The target is the Type I-MYXAN CRISPR-associated protein Cas6/Cmx6 from unclassified Betaproteobacteria: MTVGAAADSEYVDLAFALTGEPLPHDHSLALWDALVQAAPALAEDDSLAVLPVRAASAGEGRLVLQRHSRLLLRLAATQVDALLALCGRQIEIAGARVSLGDAKTRPLAHHATLYAHRVAAEQDDEAAFVRQATRDLERLGMRAEFIVGKRTLTRGPQGPLAGFSLMLADLAPRQSLALQASGLGAHRRLGFGIFVGHK

The starting binder is a nanobody, numbered sequentially along its chain: QVQLVESGGGVVQPGRSLRLSCAASGFYNHVYLLGWYRQAPGKQRELVASIKRLGGSTNYADSVKGRFTISRDNSKNTMYLQMNSLKPEDTAVYYCATKTFGSEEPFDYWGQGTQVTVSS

Here is the predicted structure of the unmutated complex.
């Protein structure tokens, strides 16, 4: 089993200042396409996760970027230098012009409670998803109970991708960091399976 | 989409014990919080005890602390209320309830209730 790269590497969040025009709520596919166009080397890093942009909801499916809005990429610390070329770039996300500013590395912190807004479902069926999540957590050495939340559909390159939100509690520090580094399920480049602290 | 069925109620003498069970079906994996409420005739429904589905932290009304114990068995989708040292004041219909993650209500699914009567 060759999952050693994710398990052996220290992971960080690389945070870019983000300013510009409002984004659609479902922006992850367009964001990934724009990032690859600006920095083609991103397509080579299978471990890279792209967190969905968080910003103030303006209603009607729009997100208004705030002064504190950031684009966060989660990746092995050894890969950060390759992404610094994004600093200062302008990109277009679903027709919205945005600018990436300076980047800062943020270490991951352990949290006893972790939450993923969506984890990609192999089958769009909650019972199947529960079995999938259980299997995937066991592969990380975790026998954890979880809460399954809202089902969502998100734009994907070959049509809609189904996902479910997922929360885990009472994680030991090693479990917390491992889950944040590896995530769960496919499409981490499209904002799936990325765990953050909750509460 | 969570259905709740209570059992274990009955008539007992003061100082005795009862154990209530609440079997959940449907989307138990969505459940964030489980609780027991009670309502005596002519009184408002009151929270007796609650327990988080994950982690198991509990909360109790002052009137039952030390006498009642809430627990749950996530492998059986079941919540329990162990009621010791029962008093006539505990006489009420007991309801189990759940809160699903993301709900705006304190509790959003309820059972039909089970009667507990404590009398000589």
């Amino acid at each position: 089993m060759t999952v050693g790269a994710a398990a052996d590497s220290e992971y960080v969040d690389l945070a870019f200042a983000l300013t510009g025009e409002p984004l659609p709520h479902d922006h992850s596919l367009a964001l990934w396409d724009a990032l690859v166009q600006a920095a083609p080397a991103l397509a080579e890093d299978d471990s890279l996760a792209v967190l969905p942009v968080r910003a103030a909801s303006a209603g009607e499916g729009r997100l208004v970027l705030q002064r504190h809005s950031r684009l966060l990429l989660r990746l092995a610390a050894t890969q950060v230098d390759a992404l610094l070329a994004l600093c200062g770039r302008q990109i277009e996300i679903a027709g919205a012009r945005v600018s990436l500013g300076d980047a800062k590395t943020r270490p991951l912190a352990h949290h006893a409670t972790l939450y993923a807004h969506r984890v990609a479902a192999e089958q769009d069926d909650e019972a199947a998803f529960v079995r999938q999540a259980t299997r995937d957590l066991e592969r990380l050495g975790m026998r954890a109970e979880f809460i399954v939340g809202k089902r969502t559909l998100t734009r994907g390159p070959q049509g809609p991708l189904a996902g479910f939100s997922l929360m885990l509690a009472d994680l030991a520090p090693r479990q917390s960091l491992a889950l944040q580094a590896s995530g769960l399920g496919a499409h981490r480049r499209l904002g799936f399976g990325i765990f953050v602290g909750h509460k | 989409q969570v259905q709740l069925v209570e059992s274990g109620g009955g008539v007992v003498q003061p100082g005795r014990s009862l154990r209530l069970s609440c079997a959940a079906s449907g989307f138990y994996n969505h459940v964030y919080l489980l609780g027991w409420y009670r309502q005596a005739p002519g009184k408002q429904r009151e929270l007796v005890a609650s327990i988080k589905r994950l982690g198991g932290s509990t909360n109790y009304a002052d009137s039952v602390k030390g006498r009642f114990t809430i627990s749950r068995d996530n492998s059986k989708n079941t919540m329990y209320l162990q009621m010791n040292s029962l008093k006539p004041e505990d006489t009420a219909v007991y309801y189990c309830a759940t809160k699903t993650f993301g709900s705006e209500e304190p509790f959003d699914y309820w059972g039909q209730g089970t009667q507990v009567t404590v009398s000589s």

Every structure and outcome here is a computed prediction, with no laboratory measurement of affinity behind it.

What happens if the nanobody has threonine in place of Tyr32, in CDR1, and aspartate in place of Gly55, in CDR2? It is predicted to bind worse. In the parent sequence, meaning the best design so far, Tyr32 rests against the target's Ile147, while Gly55 just grazes the target's Asp170. The variant cannot be placed reliably on the target, so its contacts are unknown. An aspartate might repel Asp170, but this round cannot separate the two changes, and neither is kept.

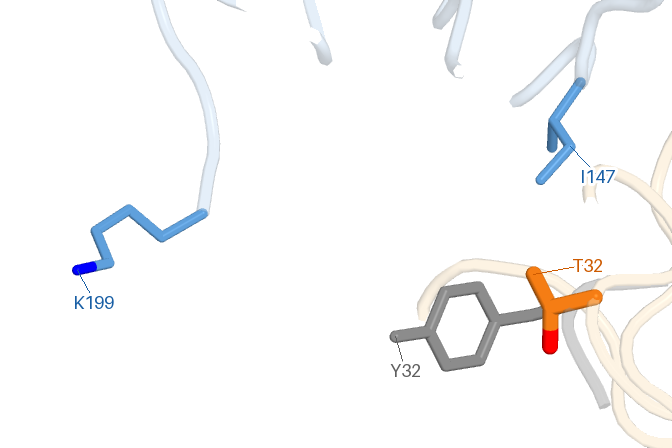
Threonine in place of Tyr32, with target Ile147 and Lys199; close-ups show the old side chain in gray, the new one in orange and target residues in blue. The close-ups each come from a single predicted structure, whose polar contacts are dashed; the description keeps to bonds found in a majority of the models.

How about leucine in place of Arg53 and tyrosine in place of Gly55, both in CDR2? Predicted affinity decreases. Arg53 makes a hydrogen bond to the backbone of the target's Phe146, which a leucine side chain cannot do, and tyrosine needs far more room than glycine. Either could matter, though no dependable model of the complex emerges to tell us.

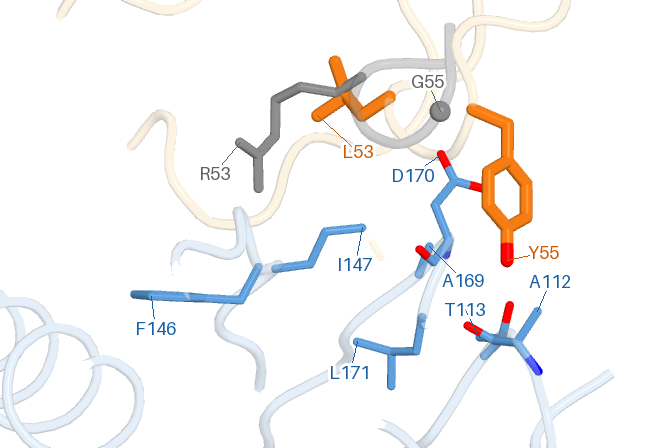
Leucine in place of Arg53 and tyrosine in place of Gly55, laid onto the parent's pose, with target residues including Phe146, Ile147 and Asp170.

What of serine in place of Asn29, in CDR1, along with serine in place of Gly55? The pair is computed to be unfavorable. Asn29 lies against Val148, in a strand of the target, and their backbones share a hydrogen bond. Serine could in principle keep that bond but offers less surface for packing. With the variant's position uncertain, that remains a guess, and the parent sequence stands.

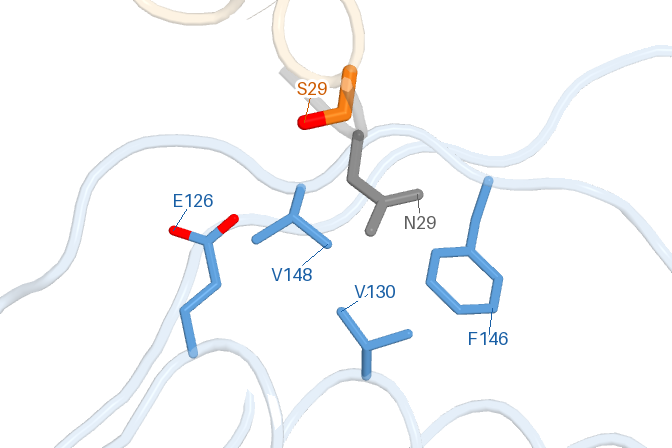
Serine in place of Asn29, with target Glu126, Val130, Phe146 and Val148.

And isoleucine in place of Asn29, with aspartate in place of Gly102 in CDR3? Predicted affinity increases greatly. Ile29 keeps the backbone bond and the packing with the target's Val148 and also reaches its Phe146, both natural partners for a hydrophobic side chain. Where Gly102 had no lasting contact, Asp102 forms a hydrogen bond to the backbone of the target's Lys150. The binder's His30 also adjusts, giving up packing against the target's Glu126 and gaining a hydrogen bond to the Val148 backbone. Either change could account for the gain, and both enter the parent sequence.

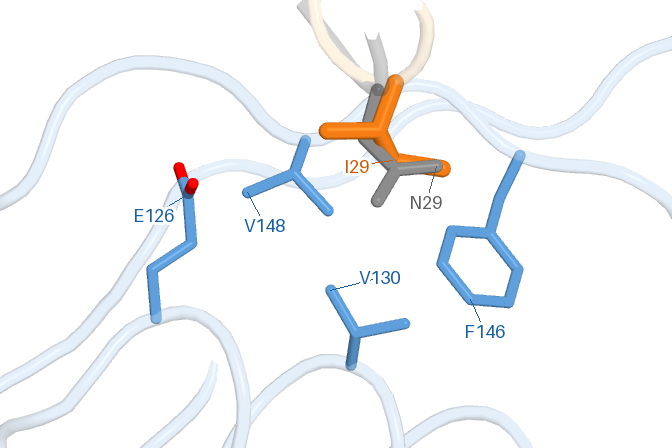
Isoleucine in place of Asn29, with target Glu126, Val130, Phe146 and Val148.

Where do tyrosine in place of Val31 and lysine in place of Gly55 take us? They are expected to reduce affinity sharply. Val31 only brushes the target's Ile147, as Gly55 does Asp170. One might imagine a larger ring extending the first contact and a lysine pairing with the acid, but no trustworthy bound arrangement appears. Perhaps these loop positions accommodate bulk poorly.

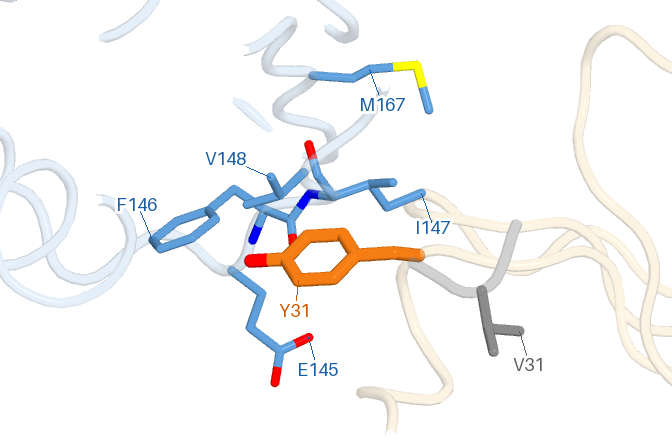
Tyrosine in place of Val31, laid onto the parent's pose, with target residues including Phe146, Ile147 and Val148.

What follows from phenylalanine in place of Arg53 and leucine in place of Asp102? The variant is predicted to bind far worse. The original residues form hydrogen bonds to the target's backbone, at Phe146 and Lys150 respectively, and neither new side chain has a polar group to offer. Losing those bonds is a plausible cause, although the new contacts cannot be established.

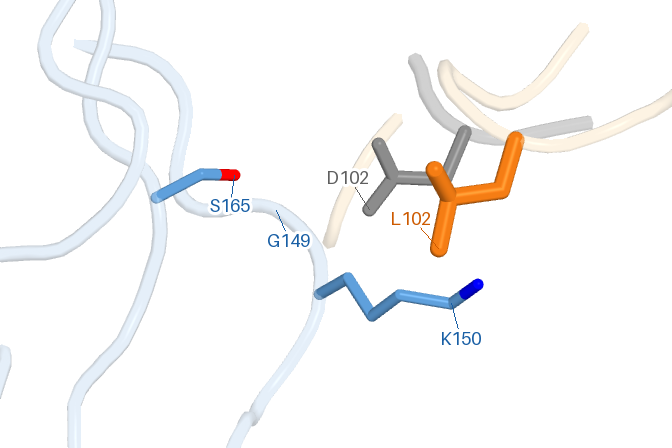
Leucine in place of Asp102, laid onto the parent's pose, with target Gly149, Lys150 and Ser165.

How does the binder fare with isoleucine in place of both Val31 and Arg53? Predicted affinity decreases steeply, and the model settles on no convincing complex. The first change adds just one carbon at the fringe of the target's Ile147. The second removes a charge and the hydrogen-bond donor for the target's Phe146, which makes it the likelier suspect.

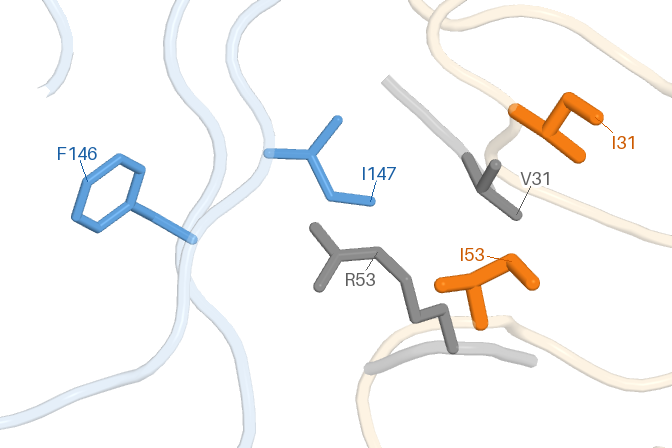
Isoleucine in place of both Val31 and Arg53, with target Phe146 and Ile147.

What about valine in place of Arg53 and glutamate in place of Asp102? This is computed to be strongly unfavorable. Glutamate preserves the negative charge, but its extra length might misalign the bond to the target's Lys150 backbone. Valine's side chain, meanwhile, cannot bond to the target's Phe146. Without a reliable structure, we cannot say whether glutamate alone would be tolerated.

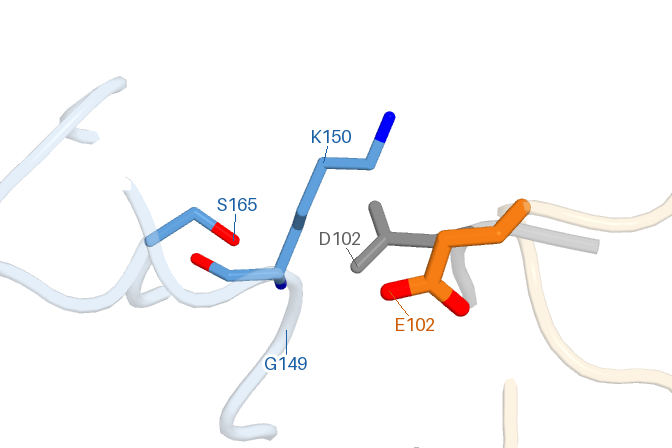
Glutamate in place of Asp102, laid onto the parent's pose, with target Gly149, Lys150 and Ser165.

And if the pair is proline in place of Arg53 and tyrosine in place of Asp102? It is predicted to diminish binding greatly. The same bonds to the target's Phe146 and Lys150 are at stake. Proline may also constrain CDR2, while tyrosine puts a large ring where a short acid sat. How this variant would dock is unresolved, and the parent sequence remains that of round four.

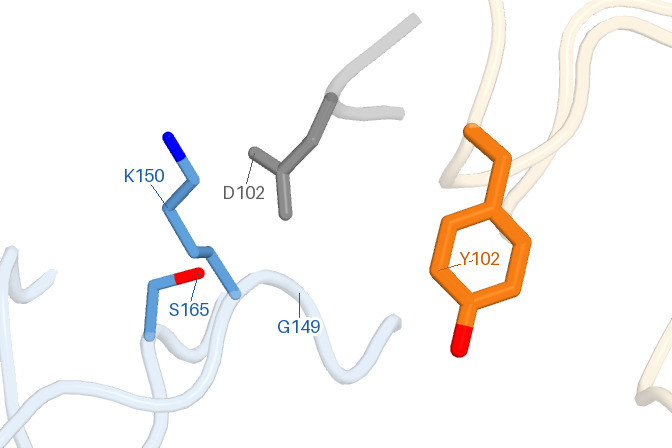
Tyrosine in place of Asp102, laid onto the parent's pose, with target Gly149, Lys150 and Ser165.

What would you expect from aspartate in place of Tyr32 and leucine in place of Phe101, in CDR3? This design is predicted to bind far better. Phe101 sat against the target's Tyr115, Ile147 and Met167. Leu101 keeps that largely hydrophobic patch and adds Gly149, which has no side chain and so allows a close approach to the strand. Tyr32 touched Ile147 and Met167 in the parent sequence, whereas Asp32 retains only Ile147. The binder's Asp102 also gains a hydrogen bond to the target's Tyr115.

Trading two rings for smaller side chains may let CDR3 settle more snugly. The contacts show no particular role for the charge of Asp32, and neither change can be credited alone. Both are carried forward.

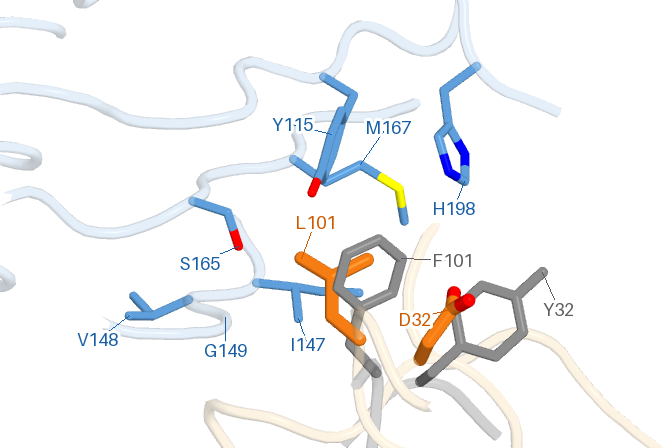
Aspartate in place of Tyr32 and leucine in place of Phe101, with target residues including Tyr115, Ile147, Gly149 and Met167.

What do lysine in place of Leu54 and alanine in place of Gly55 do to this design? They are expected to reduce affinity severely. Leu54 nestles among the target's Glu145, Phe146, Ile147, Leu168 and Ala169. Despite the glutamate, those surroundings are mostly nonpolar, so burying a charged lysine there is probably costly. The variant yields no credible placement against which to check this, and it is set aside.

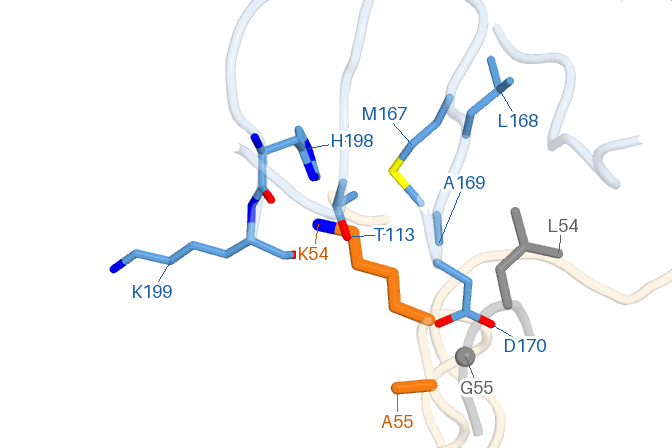
Lysine in place of Leu54 and alanine in place of Gly55, laid onto the parent's pose, with target residues including Leu168, Ala169 and Asp170.

How about serine in place of Ile29 and threonine in place of Gly55? Predicted affinity decreases. Ser29 only skims the target's Glu126, Ile147 and Val148, without isoleucine's hydrophobic packing or backbone bond. Thr55 does lean on the target's Asp170, but elsewhere the binder loosens: Arg53 loses its bond to the target's Phe146, Leu54 leaves the target's Leu168, and framework Asn74 loses its hydrogen bond to the target's Glu145. The local gain seems too small to offset these losses.

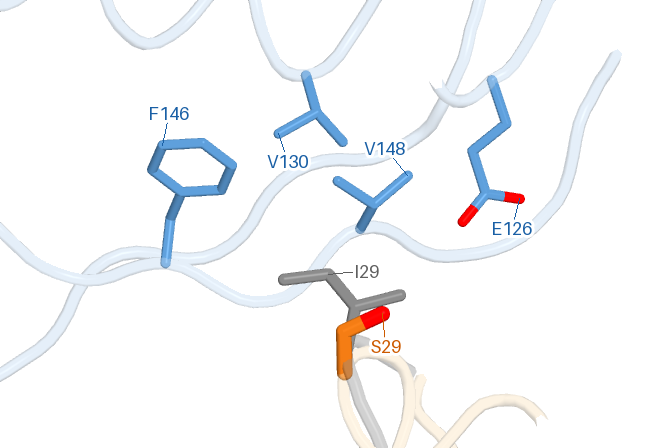
Serine in place of Ile29, with target Glu126, Val130, Phe146 and Val148.

What comes of valine in place of Arg53 together with lysine in place of Gly55? The combination is computed to be highly unfavorable. There are new contacts: Val53 meets the target's Ile147, Leu54 reaches its Met167, and Lys55 lies against its Thr113 while bonding to its Lys199 backbone. Yet the bond to the target's Phe146 backbone is gone, as are the Asn74 bond to Glu145 and the binder's Asp32 contact with Ile147. Apparently the new contacts are poor substitutes for the old.

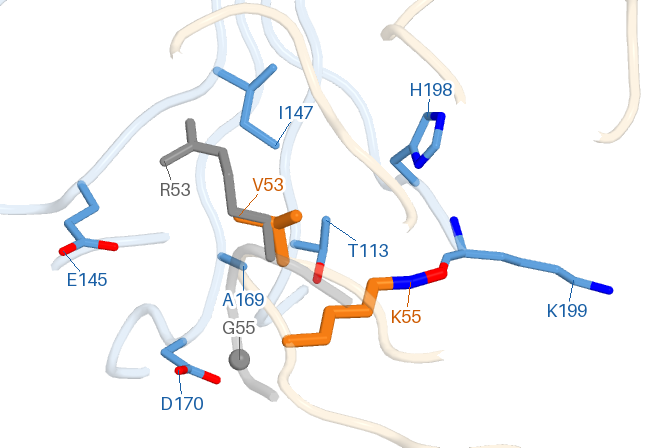
Valine in place of Arg53 and lysine in place of Gly55, with target residues including Thr113, Ile147, Asp170 and Lys199.

What if we have glutamate in place of Arg53 and arginine in place of Leu101? The binder is predicted to bind much worse. Glutamate reverses the charge and cannot ordinarily donate a hydrogen bond to the target's Phe146 backbone. Arginine brings a long, charged side chain to the target patch around Ile147 and Met167. Both look like chemical mismatches, though the modelled complex is too uncertain to confirm either.

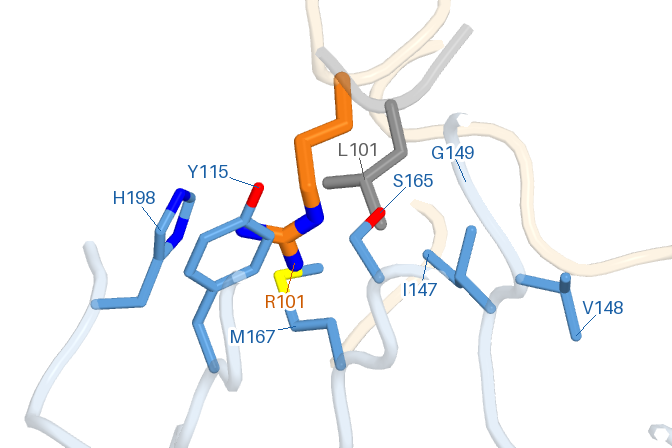
Arginine in place of Leu101, laid onto the parent's pose, with target residues including Tyr115, Ile147, Gly149 and Met167.

How do asparagine in place of Ile29 and leucine in place of His30 compare with the parent sequence? They are predicted to diminish binding markedly. His30 formed a hydrogen bond to the target's Glu126 and pressed against both it and Val148. Leu30 and Asn29 make only glancing contact, and the backbone bond to Val148 disappears. The binder's Arg53 trades its Phe146 bond for packing on the target's Ile147, while Asp32 and Leu54 lose the target's Ile147 and Leu168 respectively. Since Asn29 did make the backbone bond in the starting design, losing histidine may contribute to the slippage.

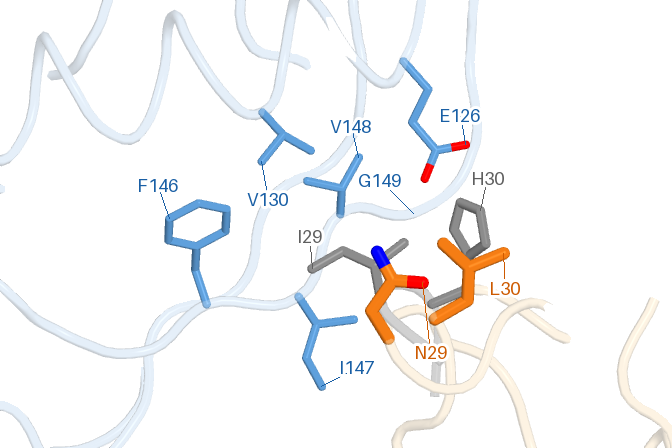
Asparagine in place of Ile29 and leucine in place of His30, with target residues including Glu126, Phe146, Ile147 and Val148.

And what of tyrosine in place of Ile29 with isoleucine in place of Val31? This variant is predicted to bind worse. Tyr29 preserves the backbone bond to the target's Val148 and the contact with Phe146, but its packing shifts from Val148 to Val130, on a target helix. Ile31 hardly meets the target's Ile147, just like valine, and the binder's Leu54 loses the target's Leu168. Isoleucine at 29 may simply fit the strand better, though the second change prevents a firm conclusion.

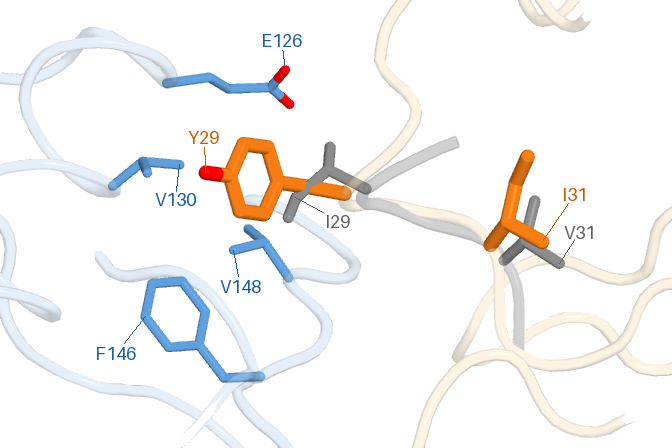
Tyrosine in place of Ile29 and isoleucine in place of Val31, with target Glu126, Val130, Phe146 and Val148.

The best design overall comes from round ten, carries Ile29, Asp32, Leu101 and Asp102, and is predicted to bind far better than the start, with a confidently modelled interface: QVQLVESGGGVVQPGRSLRLSCAASGFYIHVDLLGWYRQAPGKQRELVASIKRLGGSTNYADSVKGRFTISRDNSKNTMYLQMNSLKPEDTAVYYCATKTLDSEEPFDYWGQGTQVTVSS

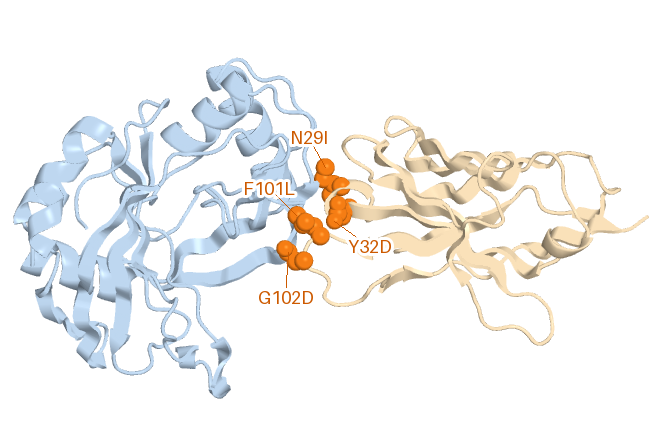
The whole final complex, with the target in pale blue, the binder in pale orange and the side chains that differ from the start as orange spheres.

So what does this target want from a binder? The predictions favor medium-sized aliphatic side chains along its stretch from Glu145 to Lys150 and the neighboring surface. The binder's Ile29 covers Phe146 and Val148, its Leu54 fits among Phe146, Ile147, Leu168 and Ala169, and its Leu101 meets Tyr115, Ile147, Gly149 and Met167. The binder's small Asp32 also rests on Ile147, though its own contribution is unproven.

Around this packing, the predictions favor hydrogen bonds, often to the target's backbone. Ile29 pairs backbones with the target's Val148, Arg53 bonds to its Phe146 backbone, and Asp102 bonds to its Lys150 backbone as well as Tyr115 and Ser165. The binder's His30 and Asn74 supply polar partners for the target's Glu126 and Glu145.

The predictions argue against positive charge at binder positions 54 and 101, small polar residues or tyrosine at 29, and nonpolar replacements for His30 or Asp102. Every variant that replaces Arg53 or Gly55, or enlarges Val31, is also predicted to bind worse. Because the changes always come in pairs, each of these preferences is an inference, best supported where the same pattern recurs with different partners.